The target is small ribosomal subunit protein eS24 from Archaea: MSVEKTEEKKEEKHTEEKKLRYEIVEEKRNEFFDRLEVKFIIHHELQPTPTREEVRKYFEALYNKPEGTVYVVKILSETGKGASHGLVHIYNSKDSADKYEAKHIILRNFPELKEGEQTG

The starting nanobody, numbered sequentially along its chain, is: QVQLQESGGGLVQAGGSLRLSCAASGSLSSYALTGWYRQAPGKEREFVAGIDSVGDTNYADSVKGRFTISRDNAKNTVYLQMNSLKPEDTAVYYCAVGGRTLYVYTLEEVLKSFYWGQGTQVTVSS

The predicted pose of the binder on its target:
């Protein structure tokens, strides 16, 4: 019986289910725009760079913020390193986000708004 | 690894007040988020109140105006002042901190990456 060998392969296969590791590098309050500016690194090794939506959802959950208050400004991957450097803006309110965030950043984060704006 | 110990729970009449405390074994200023969550029987754990690294507070709609979170960095303690308590506030209340490093597969795993206290029971009788 090779039960031990099967269990070892199962555990090795499980460790191949890679986790994303977010590292918050810097938090800076911007009182002029009523937001928190968070610099972060994502360590994703053999996984693709996370989408803007996935990153927003992580920060929404971490900071307990509703949709429409978190915006990914940039995510820059380092070629061959399995890591990406990013910046998010976390607004105190949707009103502040609508007032202060650049339109192109809003549309990159919520591309469905392009369709809605054109039809509405 | 931080250890969290809640206290201050108990039985209280509707309309009453309680103050929960959470003592941390290390500096709370080293964490991105400190907060309170609660779980009623048969329900999922839900956010109640949080305070971030720069001191900004955030509340669930169901408790806005009734609950106040505060932090004493010198004592490494976070508090939840609960006023005008309702039977719907009955739950186990958990203190939690979100670190600056998160190990996640999916979005729902963010909460699993937090450090959690053991919880304190709050029971609000009608």
């Amino acid at each position: 019986m090779s039960v031990e060998k099967t269990e070892e392969k199962k555990e090795e296969k499980h460790t191949e289910e890679k986790k994303l590791r977010y590292e918050i590098v810097e938090e800076k309050r911007n009182e002029f725009f009523d937001r928190l500016e968070v610099k972060f690194i994502i360590h994703h090794e053999l996984q693709p760079t996370p989408t803007r939506e996935e990153v927003r959802k992580y920060f929404e959950a971490l900071y307990n913020k509703p949709e429409g208050t978190v915006y990914v400004v940039k995510i820059l991957s380092e070629t061959g390193k399995g890591a990406s450097h990013g910046l998010v803006h976390i607004y105190n309110s949707k009103d502040s986000a609508d007032k202060y965030e650049a339109k192109h950043i809003i549309l990159r984060n919520f591309p469905e708004l392009k369709e809605g704006e054109q039809t509405g | 690894q931080v250890q969290l110990q809640e206290s201050g729970g108990g039985l209280v009449q509707a309309g009453g007040s309680l103050r929960l405390s959470c003592a941390a074994s290390g500096s709370l200023s080293s964490y991105a988020l400190t907060g309170w969550y609660r779980q009623a029987p048969g329900k999922e754990r839900e956010f109640v109140a949080g305070i971030d690294s720069v001191g900004d507070t955030n509340y669930a709609d169901s408790v806005k105006g009734r609950f106040t979170i505060s932090r004493d960095n010198a004592k490494n303690t976070v508090y939840l002042q609960m006023n005008s308590l309702k039977p719907e506030d009955t739950a186990v209340y958990y203190c939690a901190v979100g670190g600056r490093t998160l190990y996640v597969y999916t979005l729902e795993e963010v909460l699993k990456s937090f450090y959690w206290g053991q919880g304190t029971q709050v029971t609000v009788s009608s």

All structures and changes in binding described here come from computation, not measurement.

The first variant carries V110I in the nanobody's CDR3, where valine rests against target Y58, A61 and L62. It is predicted to bind worse than the starting design, which remains the baseline. Isoleucine touches the same helix residues, so the contacts do not explain the loss.

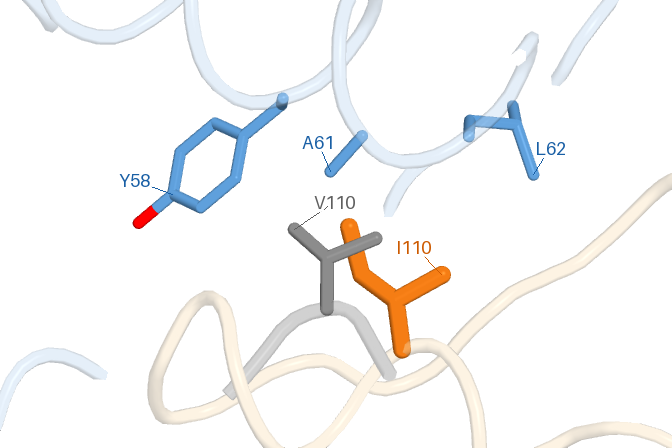
V110I is shown with the old side chain in gray, the new in orange, and target Y58, A61 and L62 in blue. Each close-up shows one of several predicted models, with close polar atoms joined by dashes; the text follows the consensus of the predictions, so the two can differ.

The next variant combines D56N, V104L and Y105P. Binder D56 forms a salt bridge with target R29, V104 pairs its backbone with target L20 and touches Y58, and Y105 lies against target E17 and K19. In the model, these mutations appear to compromise binding. The backbone bond survives, but the salt bridge and position 104's contact with target Y58 disappear, and proline only grazes target K18. Any of these losses could contribute.

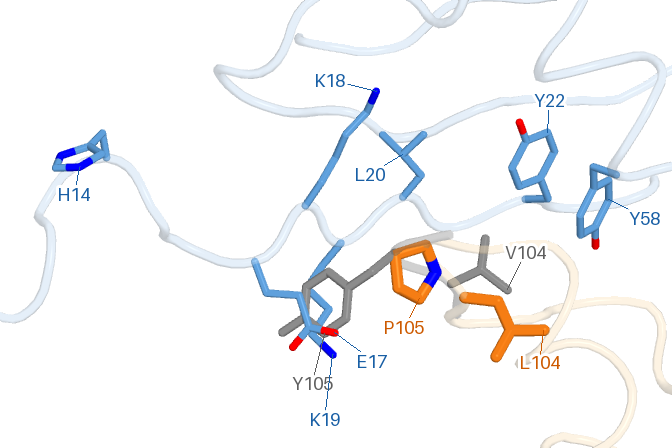
Y105P and V104L are shown with target E17, K18, K19, L20 and Y58.

Y103E replaces a CDR3 tyrosine that leans on target R21. The expected effect is neither stronger nor weaker binding, and the baseline stands. Glutamate forms a salt bridge with target K19, a gain perhaps offset by lost contacts with target R21, E54 and Y58.

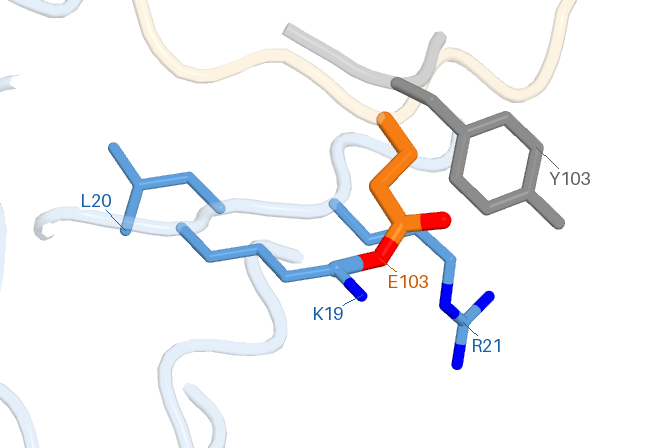
Y103E is shown with target K19, L20 and R21, the old binder superimposed on the new pose.

Y103E is then combined with A32I and V104I. Binder A32, in CDR1, scarcely reaches target I24, E27 and Y63, while Y103 and V104 rest on target R21 and Y58, respectively. Applied to the baseline, the set favors predicted binding, and all three mutations are carried forward. I32 packs against target I24, E27 and L62, E103 pairs with target K19 while still touching R21, and I104 keeps valine's contacts. Better filling of the space at position 32 is plausible, although no single mutation can be credited.

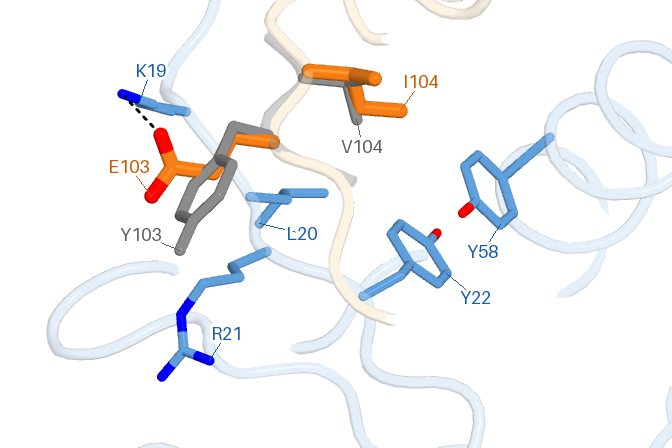
V104I and Y103E are shown with target K19, L20, R21 and Y58.

L33A, T101D and I104V alter binder side chains that touch target L62, R21 and Y58, respectively. According to the prediction, this variant binds far worse than the baseline. D101 gains a salt bridge with target R21 and V104 preserves the local contacts, but A33 hardly reaches target L62, which also loses contact with binder L102. Reduced hydrophobic packing may outweigh the new charge pair.

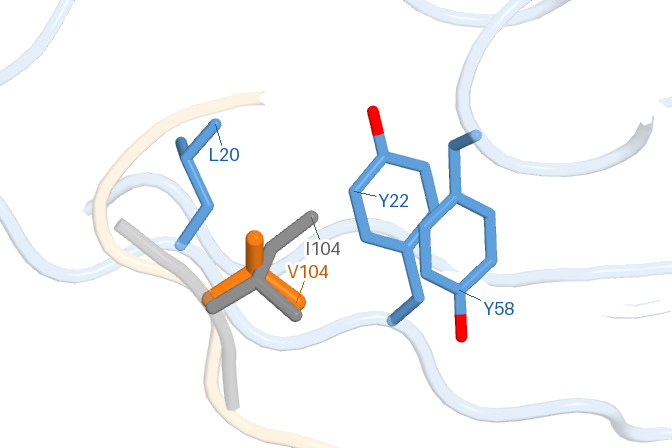
I104V is shown with target L20, Y22 and Y58.

Another variant carries L33I, R100Y and I104E. Binder L33 and I104 pack against target L62 and Y58, while R100 hydrogen-bonds to the backbone of target I24 and forms a salt bridge with E27. Here, predicted binding is much worse. No reliable pose emerges, so new contacts are unknown. Removing the arginine or placing a charge in a hydrophobic contact could each be costly.

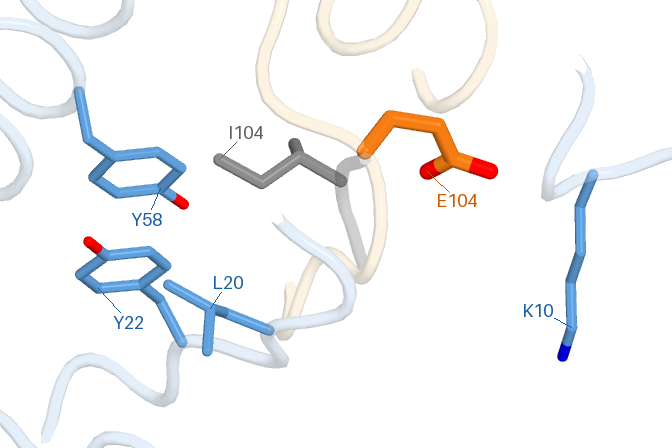
I104E is shown with target K10, L20, Y22 and Y58.

D56N alone changes the CDR2 aspartate that pairs with target R29. In the calculation, it appears to weaken binding. The neutral asparagine still touches that arginine but cannot form a salt bridge, and in this background no new hydrogen bond compensates, which probably accounts for the loss.

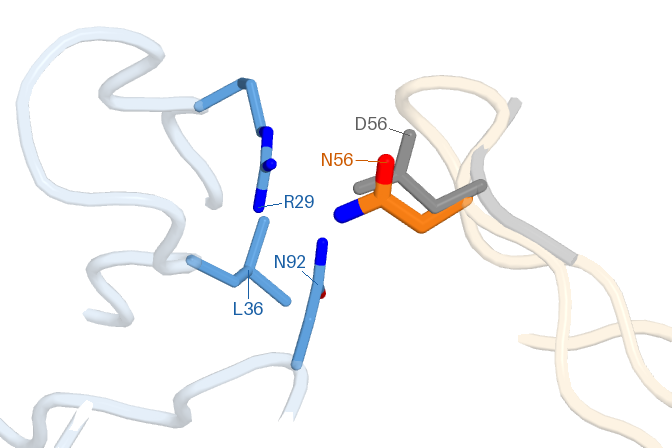
D56N is shown with target R29, L36 and N92.

D56L, T101I and E103D replace the binder's salt-bridge partners for target R29 and K19, along with the threonine beside target R21. The expected effect is much weaker binding. The complex cannot be modelled with confidence. Leucine offers neither charge nor side-chain hydrogen bonds, and aspartate has less reach than glutamate, so both polar contacts may suffer.

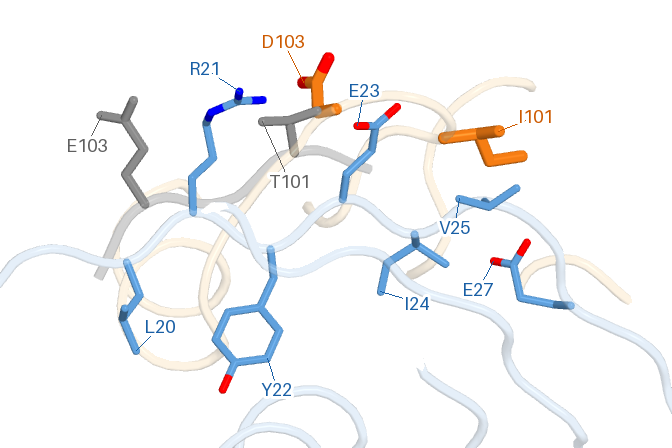
E103D and T101I are overlaid on the baseline pose, with target residues including L20, R21, Y22 and E23.

R100I alone replaces the CDR3 arginine that bonds to target I24 and E27. Applied to the baseline, it strongly disfavors computed binding, and the nanobody has no dependable placement. Isoleucine cannot reproduce arginine's polar interactions, and the change may also unsettle the loop's backbone pairing with the target strand.

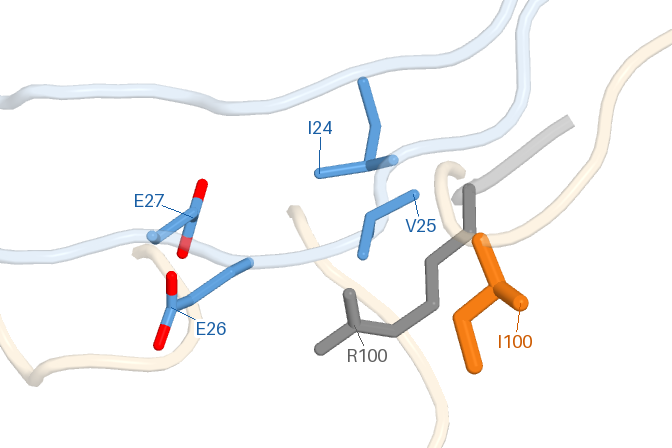
R100I is shown with target I24, V25, E26 and E27.

D52T, D56N and V110I are introduced together. Binder D52 only brushes target L36 and Y63, D56 pairs with target R29, and V110 sits on target Y58, A61 and L62. According to the prediction, the variant binds better, and it becomes the baseline. T52 hydrogen-bonds to target E27 and packs against Y63, N56 hydrogen-bonds to target R29 and N92, and I110 keeps valine's contacts. Target E27 also gains a bond from the backbone of binder S53, while losing its salt bridge with binder R100. Since D56N and V110I were each unfavorable alone on earlier baselines, D52T may enable the gain by replacing an acid near target E27 with a hydrogen-bond donor, though it is not tested separately.

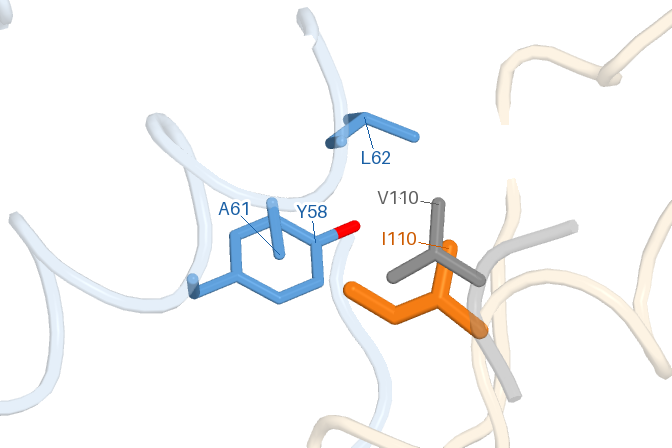
V110I is shown with target Y58, A61 and L62.

I32V, L33A and L102V shorten three hydrophobic side chains. Binder I32 touches target I24 and E27, L33 touches target L62 and Y63, and L102 contacts target L62 and pairs with the backbone of Y22. This variant is predicted to bind far worse. Without a trustworthy pose the cause is uncertain, but smaller side chains may leave the interface underfilled.

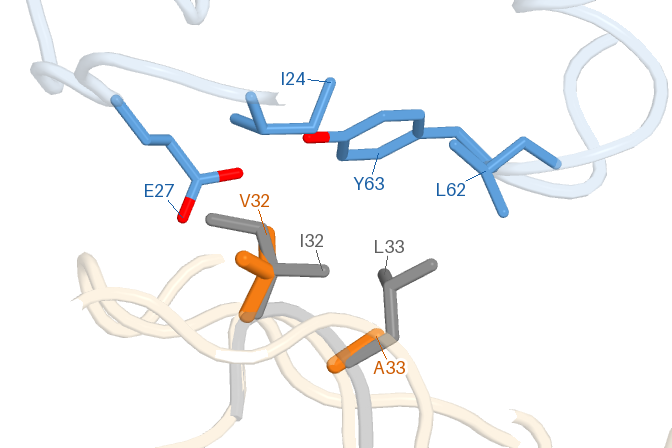
I32V and L33A are overlaid on the baseline pose, with target I24, E27, L62 and Y63.

R100Y, L102F and Y105L all fall in CDR3. Binder R100 and L102 make backbone bonds with target I24 and Y22, and Y105 skims target T15 and K18. In the model, the mutations appear to compromise binding severely, and no convincing complex forms. Aromatic rings might disrupt the strand pairing. Loss of the salt bridge with target E27 cannot be the reason, because this baseline already lacks it.

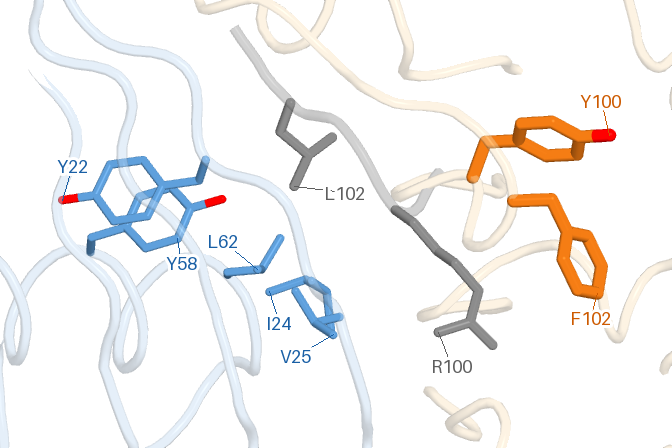
L102F and R100Y are overlaid on the baseline pose, with target Y22, I24, Y58 and L62.

T52E, N56L and Y105R replace the binder residues that hydrogen-bond to target E27, R29 and N92, plus the tyrosine near target T15 and K18. The expected effect is weaker binding. E52 and L56 merely rest against target Y63 and R29, respectively, and R105 brings a positive charge close to target K19. Lost hydrogen bonds and repulsion are both plausible causes.

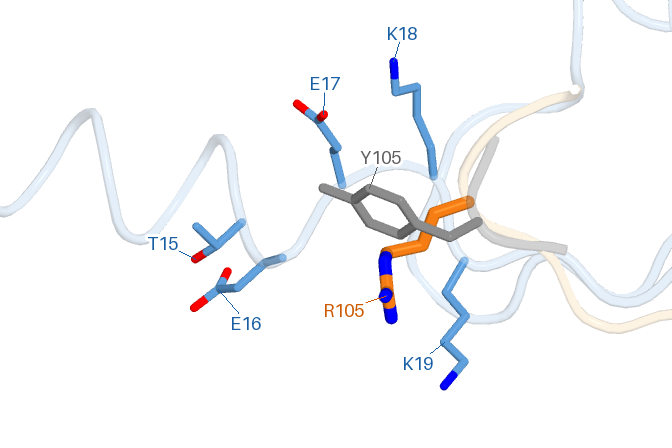
Y105R is shown with target T15, E16, E17, K18 and K19.

S113K changes a CDR3 serine that has no persistent contact with the target. Applied to the baseline, it favors predicted binding and is retained. Lysine makes no stable contact either. Elsewhere, binder E103 gains packing against target K19, and binder L102 loses contact with target L62. These shifts do not clearly explain the improvement.

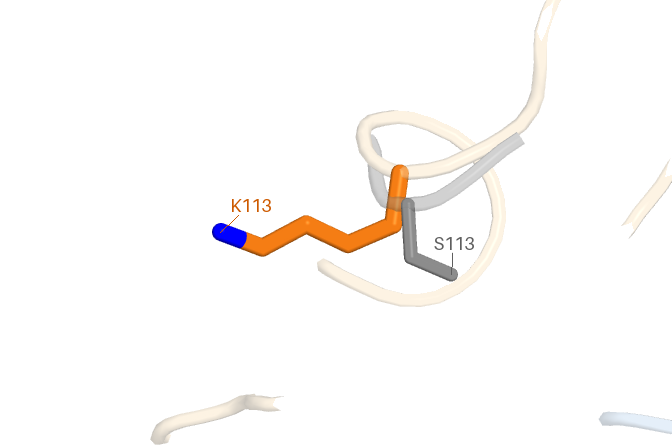
S113K is shown with no target residue close enough to draw.

S53D, R100N and E109M form the next variant. Binder S53 hydrogen-bonds to target E27, R100 pairs with the backbone of target I24, and E109 lies near the like charge of target E12. According to the prediction, the variant binds far worse than the baseline, and its pose is unresolved. An acid beside target E27, or loss of the arginine, may outweigh any relief of repulsion at position 109.

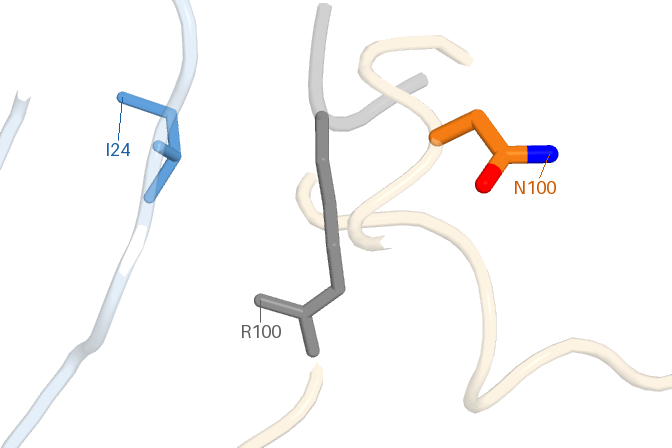
R100N is overlaid on the baseline pose, with target I24.

I32A, E103T and L111K are combined. Binder I32 lies against target I24 and E27, E103 forms the salt bridge with target K19, and L111 has no consistent partner. The result is much poorer predicted binding, with no reliable structure. Reduced packing and the loss of a charge pair are candidate causes, and an effect of the lysine cannot be excluded.

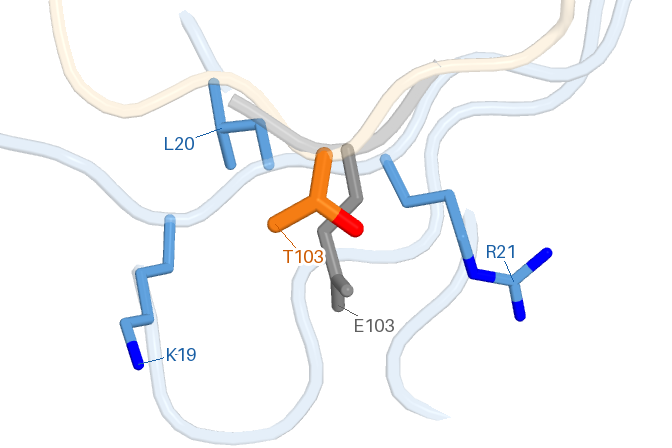
E103T is shown with target K19, L20 and R21.

L33P, S53T and N58I affect CDR1 and CDR2. Binder L33 covers target L62 and Y63, S53 bonds to target E27, and N58 bonds to the backbone of target Y63 and N64. In the calculation, the set appears to impair binding sharply, leaving the bound arrangement uncertain. Proline may distort the backbone, and isoleucine cannot make asparagine's side-chain hydrogen bonds.

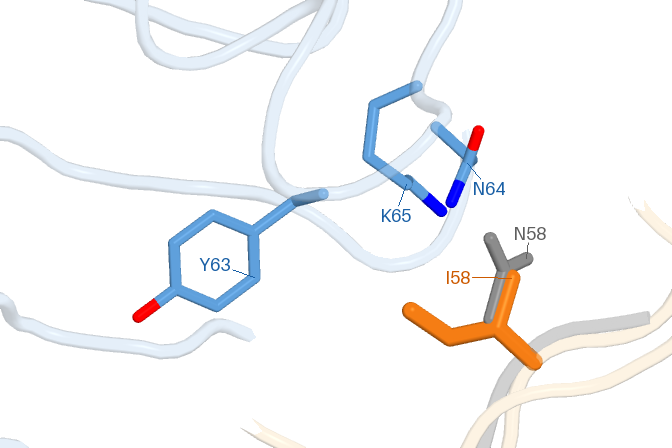
N58I is overlaid on the baseline pose, with target Y63, N64 and K65.

L33F, T52E and F114Q change two binder residues that pack against target L62, together with the threonine bonded to target E27. The expected effect is far weaker binding. The pose shifts: F33 meets target N64, E52 forms a salt bridge with target K65, and Q114 has no lasting contact. The new charge pair apparently cannot offset the interactions lost around target L62 and E27.

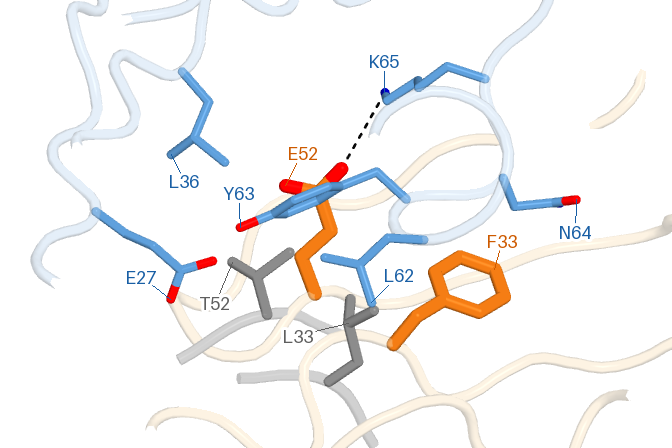
T52E and L33F are shown with target E27, L62, Y63, N64 and K65.

The best design carries A32I, D52T, D56N, Y103E, V104I, V110I and S113K. It is predicted to bind far better than the starting nanobody, with a confidently modelled interface.

Its sequence is: QVQLQESGGGLVQAGGSLRLSCAASGSLSSYILTGWYRQAPGKEREFVAGITSVGNTNYADSVKGRFTISRDNAKNTVYLQMNSLKPEDTAVYYCAVGGRTLEIYTLEEILKKFYWGQGTQVTVSS

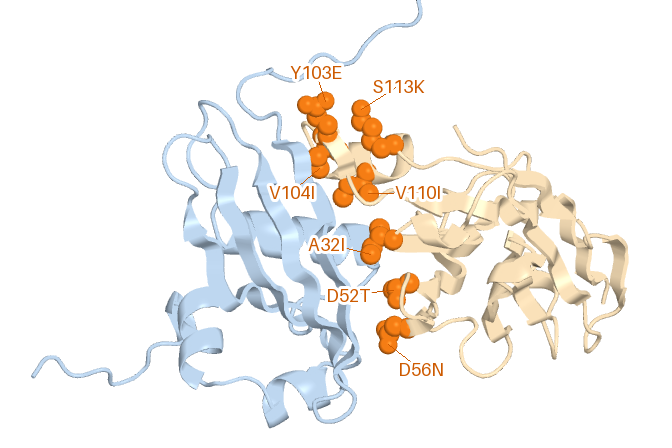
The final complex is shown with the target in pale blue, the binder in pale orange, and side chains that differ from the start as orange spheres.

The predictions favor a CDR3 that pairs with the target strand, using the backbones of binder R100, L102 and I104 to bond with target I24, Y22 and L20. Arginine is preferred at position 100: every variant replacing it fares far worse, although its final contacts do not show why. Glutamate at position 103 complements target K19, but is neutral as a lone mutation.

Against the target helix bearing Y58, A61, L62 and Y63, the favored surface is hydrophobic, supplied by binder L33, I104, L107, I110 and F114, with I32 nearby on target I24 and E27. All variants that replace binder L33 fare far worse, though each carries other mutations. In CDR2, the predictions favor small, neutral hydrogen-bonding residues acting together: T52 and S53 for target E27, N56 for target R29 and N92, and N58 for the backbone of target Y63 and N64. Lysine at binder position 113 helps without a steady contact.

The predictions argue against shrinking the binder's hydrophobic contacts, placing acids at positions 52 or 53, adding positive charge beside target K19, and removing the charge at position 56 without compensating hydrogen bonds. Most of these preferences rest on combined mutations, and a mutation that is unfavorable alone can still belong to a favorable set.